Nanobody variants against a bacterial ubiquitin-like domain

The nanobody covered a surface of a bacterial ubiquitin-like domain-containing protein made up of a helix, the neighbouring strands and loops, and the start of the chain. This patch mixed hydrophobic side chains with acidic ones. Every structure and binding outcome described here was computed, not measured.

Target sequence: MADKNVTLVLPSGGTRNAEVPDDVPVKELMPELATTLELPTAGPDGRPVSYRMDSKALGRELQEDETLESAGVPEDDRLMLTADITAG

Starting nanobody sequence: QVQLQESGGGLVQPGGSLRLSCAASGFFIFFYRMSWVRQAPGEGREWVSSIIHGDGITYYADSVKGRFTIARDNVKNTLYLLMDSLKSDDTAVYYCARASHRTGELDSWGQGTQVTVSS

Residues were numbered sequentially along each chain, not by an antibody scheme. Each trial edited the working design, meaning the best variant so far, and was compared with it.

1. The edit p.Arg98Asn replaced an arginine in the binder's CDR3 loop that formed salt bridges with target Asp3 and Glu19. Its predicted effect on binding: probable impairment. The variant could not be placed reliably on the target. A short, neutral asparagine presumably could not stand in for a positive charge between two carboxylates.

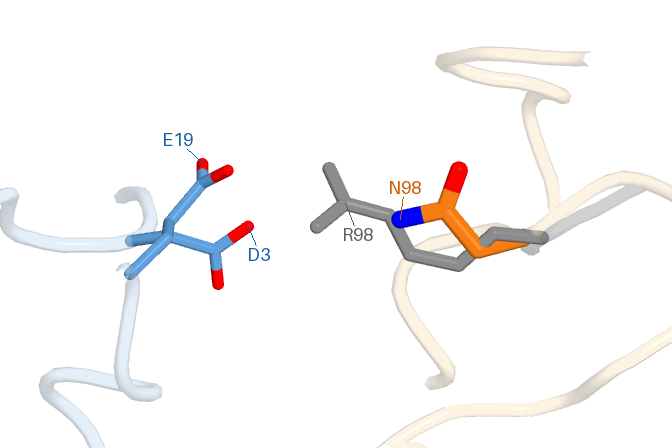
The p.Arg98Asn site near target Asp3 and Glu19, with the old side chain gray, the new one orange and target residues blue. Throughout, dashed lines are the polar contacts of just the one model drawn; the text follows the consensus of the predictions, so the two can differ.

2. In CDR1, p.Tyr32Phe removed the hydroxyl from a tyrosine that lay against target Asp3 and hydrogen-bonded to it. Think of this edit as a predicted downgrade to binding. No dependable complex emerged, but phenylalanine cannot make that hydrogen bond, which suggested that the hydroxyl mattered.

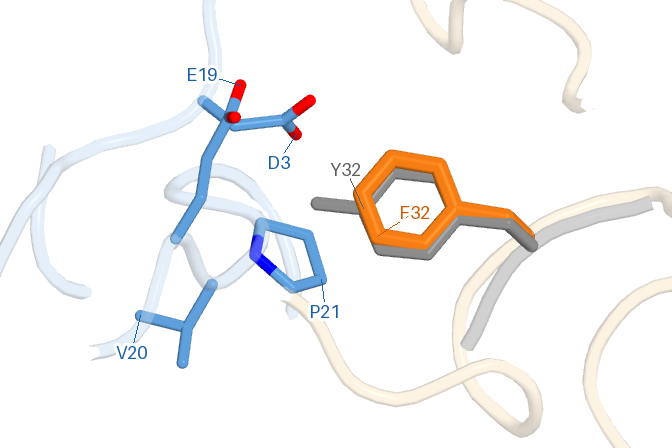
The p.Tyr32Phe site with target Asp3, Glu19, Val20 and Pro21.

3. The edit p.Phe27Ile changed a CDR1 residue that only grazed target Glu19. Its status: predicted affinity retained from the working design. Isoleucine made equally little contact, and binder Val2 lost its contact with target Glu19. The ring seemed dispensable at this peripheral position, but the edit was not kept.

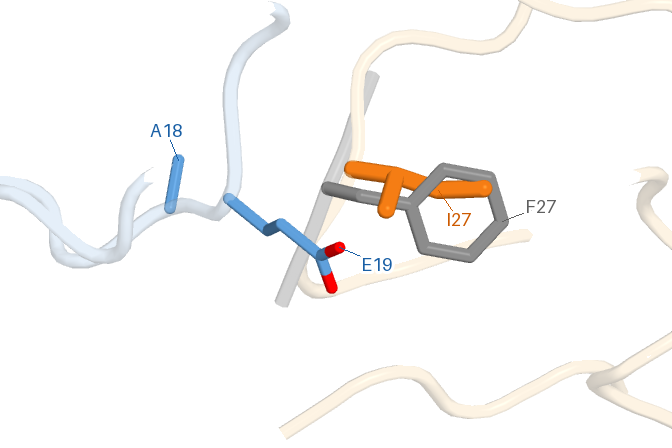
The p.Phe27Ile site with target Ala18 and Glu19.

4. In CDR3, p.Arg102Lys replaced an arginine that brushed target Met1 and Ala2. The variant was expected to bind on par with the working design. Lysine hydrogen-bonded to the backbone of target Ala2, touched Ala2 and Asp23, and formed salt bridges with target Asp22 and Glu69. These contacts brought no evident gain, perhaps because exposed charges interact nearly as well with water. Arginine stayed.

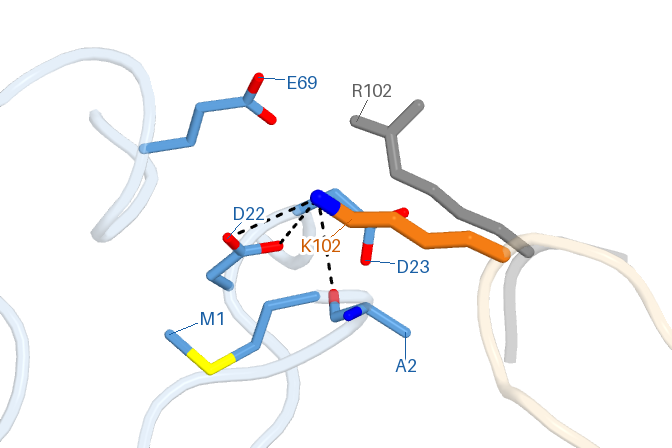
The p.Arg102Lys site with target Met1, Ala2, Asp22, Asp23 and Glu69.

5. The edit p.Phe30Asp put an acid in place of a CDR1 ring that rested on target Glu32. The computed verdict: probable impairment. The variant's position was uncertain. Aspartate likely gave up the ring's packing while bringing a negative charge close to another.

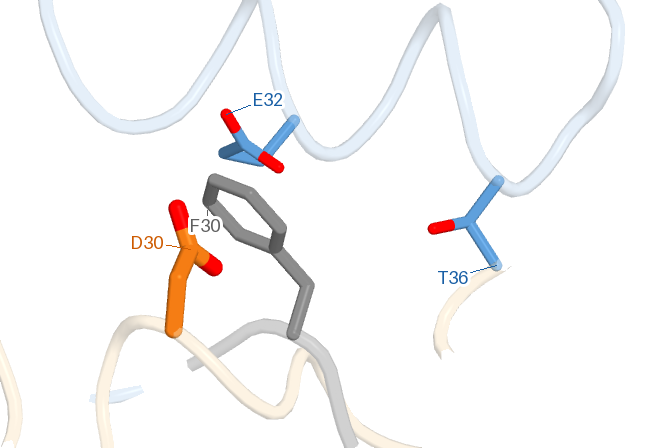
The p.Phe30Asp site with target Glu32 and Thr36.

6. With p.Arg98Thr, threonine replaced the arginine paired with target Asp3 and Glu19. The modelling marked this as a downgrade to binding. It gave no trustworthy contacts, but threonine, like asparagine, lacked the charge and reach that the site appeared to need.

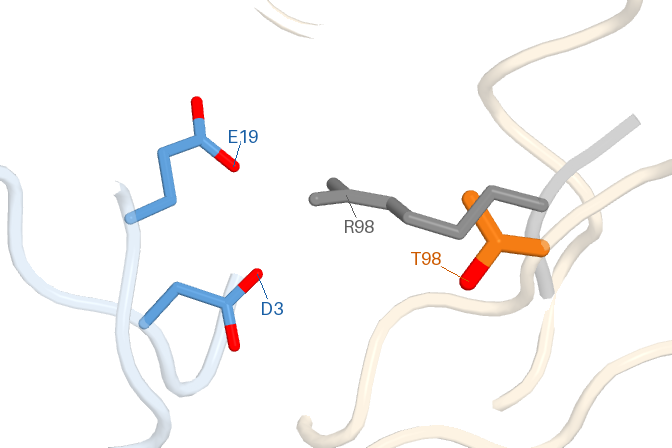
The p.Arg98Thr site with target Asp3 and Glu19.

7. The edit p.Phe31Asn exchanged a CDR1 ring that sat against target Pro21, Leu29 and Glu32. Its status: predicted affinity greatly diminished versus the working design. No reliable binding arrangement was found. A small polar amide was probably a poor partner for the nonpolar proline and leucine.

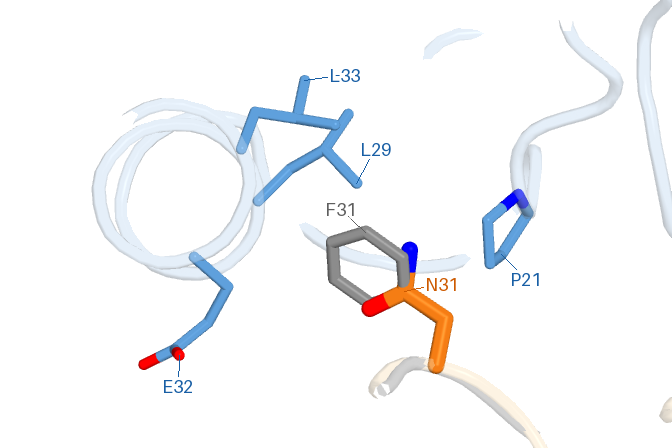
The p.Phe31Asn variant laid onto the earlier design's pose, with target Pro21, Leu29, Glu32 and Leu33.

8. In CDR2, p.Gly54Met added a side chain where glycine had made no consistent target contact. The variant was predicted to bind more strongly than the working design. Methionine reached target Val24 and Glu28, while binder Phe31 gained contact with target Val24 and binder His101 with target Ala2. The flexible, nonpolar chain plausibly extended the hydrophobic interface. This edit was carried forward.

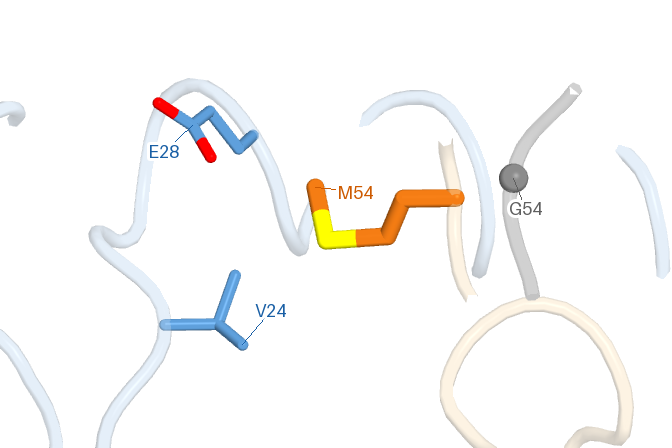
The p.Gly54Met site with target Val24 and Glu28.

9. The edit p.Phe28Met altered a CDR1 residue nestled between strands and helix, among target Leu8, Ala18, Val20, Leu33, Thr36 and Leu37. The prediction: probable impairment, and a large one. The complex could not be modelled with confidence. Although methionine is also hydrophobic, it presumably filled this pocket less well than a broad, rigid ring.

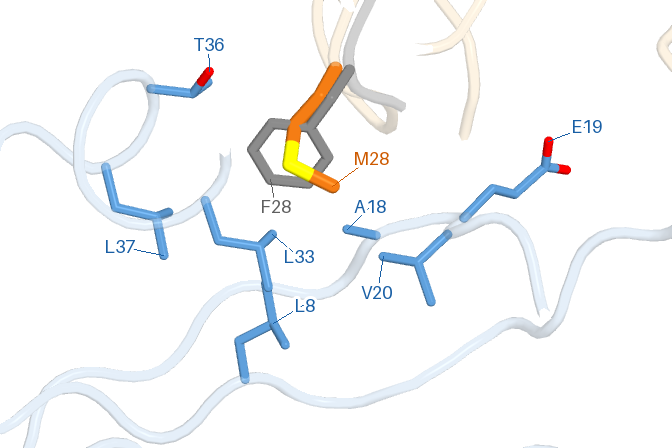
The p.Phe28Met site with target Leu8, Ala18, Val20, Leu33, Thr36 and Leu37.

10. In CDR3, p.His101Phe replaced a histidine lying against target Ala2 and Pro21. Think of it as a major downgrade to predicted binding. The new contacts remained unclear, though a wholly nonpolar ring may have been ill suited to the nearby target Asp23.

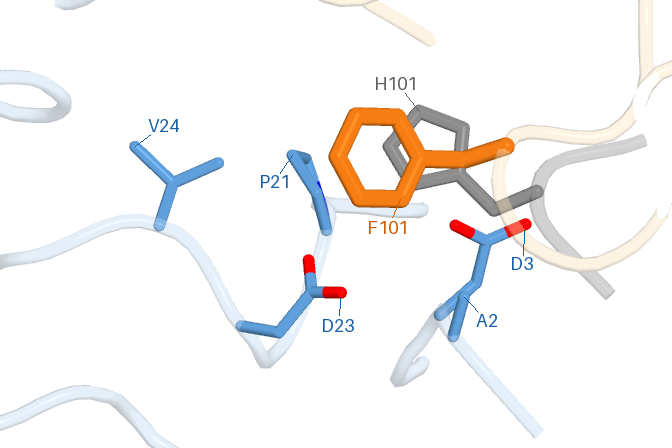
The p.His101Phe site with target Ala2, Asp3, Pro21, Asp23 and Val24.

11. The edit p.Arg98Tyr replaced the arginine that, in the working design, formed a salt bridge with target Glu19. Its status: computed affinity diminished. Tyrosine hydrogen-bonded to the same glutamate, but a neutral bond apparently did not make up for the charge pair. Loss of charge also fitted the asparagine and threonine results.

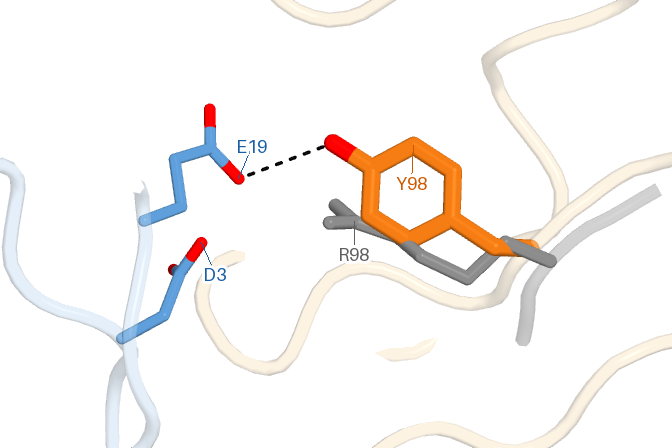
The p.Arg98Tyr site with target Asp3 and Glu19.

12. With p.His101Arg, arginine took the place of the histidine touching target Ala2 and Pro21. This variant was expected to bind far more strongly than the working design. Arginine kept the proline contact and formed a salt bridge with target Asp23, although binder Met54 no longer touched target Glu28. A long chain able to lie along proline and deliver a positive charge likely explained the gain. The edit joined the working design.

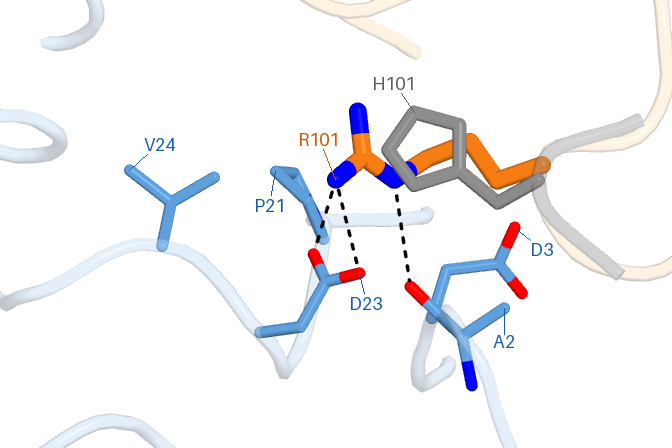
The p.His101Arg site with target Ala2, Asp3, Pro21, Asp23 and Val24.

13. The edit p.Phe30Tyr added a hydroxyl to the ring resting on target Glu32. Its modelled effect: a probable wash. Tyrosine rested on the same residue, and binder Phe28 lost contact with target Val20. Either aromatic ring seemed to supply the packing that aspartate could not. The working design stayed unchanged.

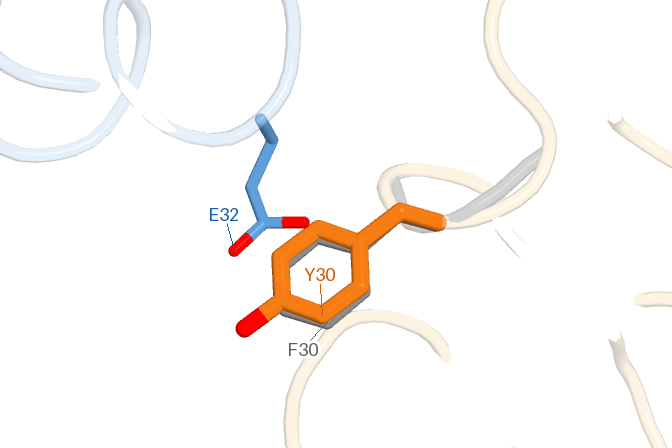
The p.Phe30Tyr site with target Glu32.

14. The combination p.Phe30Tyr/p.Ile52Ser/p.His53Asp changed the ring on target Glu32 and two CDR2 residues with no persistent target contact. Think of the set as a predicted upgrade to binding. Binder Tyr30 still touched target Glu32, binder Ser52 and Asp53 made no lasting contact, and binder Phe28 again lost target Val20, so the contacts did not explain the gain. Since p.Phe30Tyr alone had been neutral, one or both CDR2 edits probably contributed, possibly together with it. All three were carried forward.

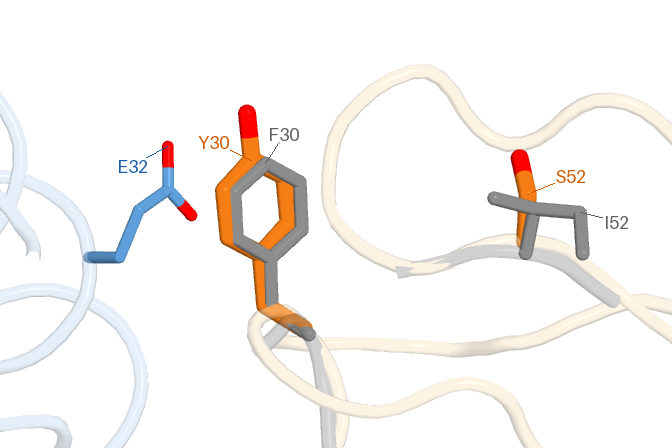
The p.Phe30Tyr/p.Ile52Ser sites with target Glu32.

15. The edit p.Phe31Leu replaced a ring that by then touched target Pro21, Val24, Leu29, Glu32 and Leu33. Its status: predicted affinity sharply diminished versus the working design. Leucine no longer reached target Val24 or Leu33, and binder Met54 also lost that valine. Binder Tyr32 gained contact with target Pro21, and binder Asn74 a hydrogen bond to target Glu32, evidently without compensating. Together with the asparagine result, this suggested that the site needed the ring's size and shape as well as its hydrophobicity.

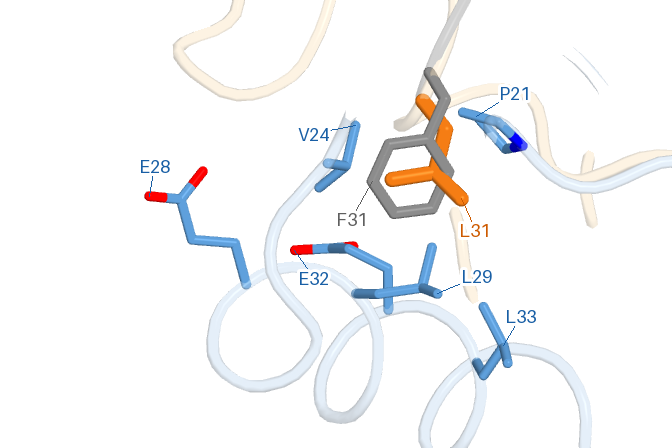
The p.Phe31Leu site with target Pro21, Val24, Glu28, Leu29, Glu32 and Leu33.

16. With p.Arg101Trp, tryptophan replaced the arginine that lay on target Pro21 and paired with target Asp23. The variant was expected to bind far more weakly than the working design. Its placement was unreliable, but a bulky neutral ring could not have kept the salt bridge, a likely cause of the drop.

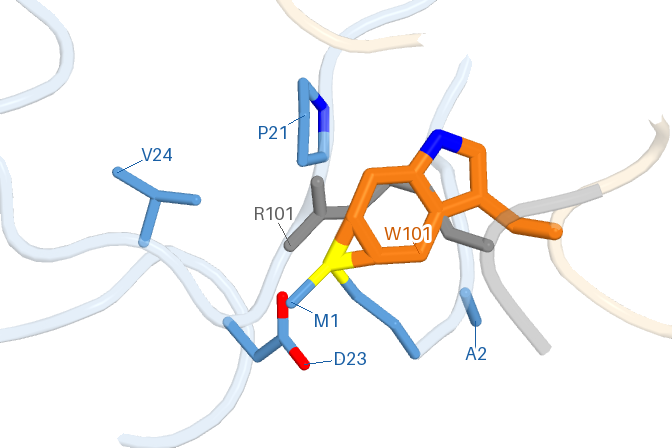
The p.Arg101Trp site with target Met1, Ala2, Pro21, Asp23 and Val24.

17. The edit p.Arg101Tyr exchanged the same arginine, with its contacts to target Pro21 and Asp23, for tyrosine. The computed verdict: probable severe impairment. Tyrosine touched target Ala2, Pro21 and Asp23 and hydrogen-bonded to the aspartate, while binder Phe28 regained target Val20. As at binder position 98, a neutral hydrogen bond appeared to be a poor substitute for a salt bridge.

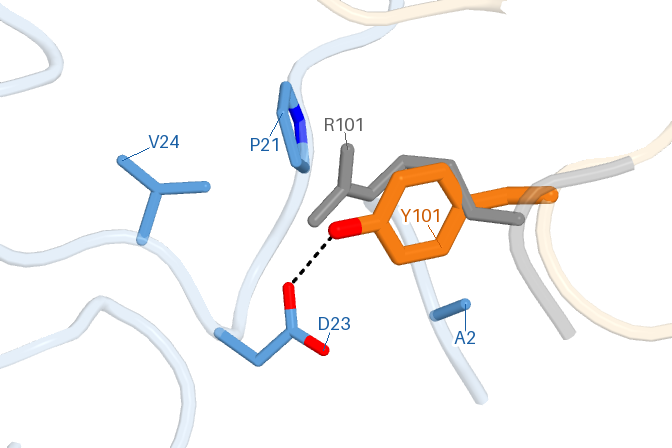
The p.Arg101Tyr site with target Ala2, Pro21, Asp23 and Val24.

The best design overall came from trial 14 and carried p.Phe30Tyr/p.Ile52Ser/p.His53Asp/p.Gly54Met/p.His101Arg. It was predicted to bind far better than the starting nanobody, and its interface was modelled with confidence.

Final nanobody sequence: QVQLQESGGGLVQPGGSLRLSCAASGFFIYFYRMSWVRQAPGEGREWVSSISDMDGITYYADSVKGRFTIARDNVKNTLYLLMDSLKSDDTAVYYCARASRRTGELDSWGQGTQVTVSS

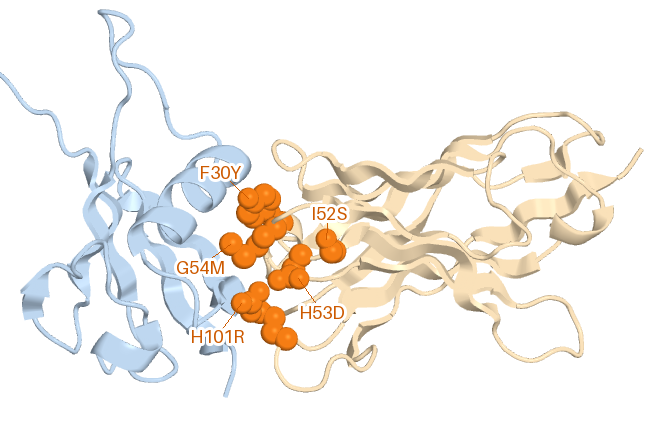
The whole final complex, with the target pale blue, the binder pale orange and the side chains that differ from the start as orange spheres.

Against this target, the predictions favored an aromatic core flanked by positive charges. Binder Phe28 filled the pocket between the target's strands and helix, and binder Phe31 covered the patch around target Pro21, Val24 and Leu29, which nonpolar binder Met54 also reached. Arginine was preferred at binder positions 98 and 101, facing target Glu19 and Asp23 respectively, and tyrosine at position 32, hydrogen-bonded to target Asp3.

Binder position 30 accepted phenylalanine or tyrosine, while binder Ser52 and Asp53 were supported only as part of a combined edit. The single swaps tried at peripheral positions 27 and 102 made little difference. A backbone hydrogen bond from binder Gly26 to target Glu19 and framework contacts with target Glu19, Thr35 and Thr36 completed the interface, but those binder positions were never edited.

The predictions argued against smaller, nonaromatic side chains at binder positions 28 and 31, an acid at 30, loss of the hydroxyl at 32, and neutral replacements for the arginines at 98 and 101, even ones able to form a hydrogen bond.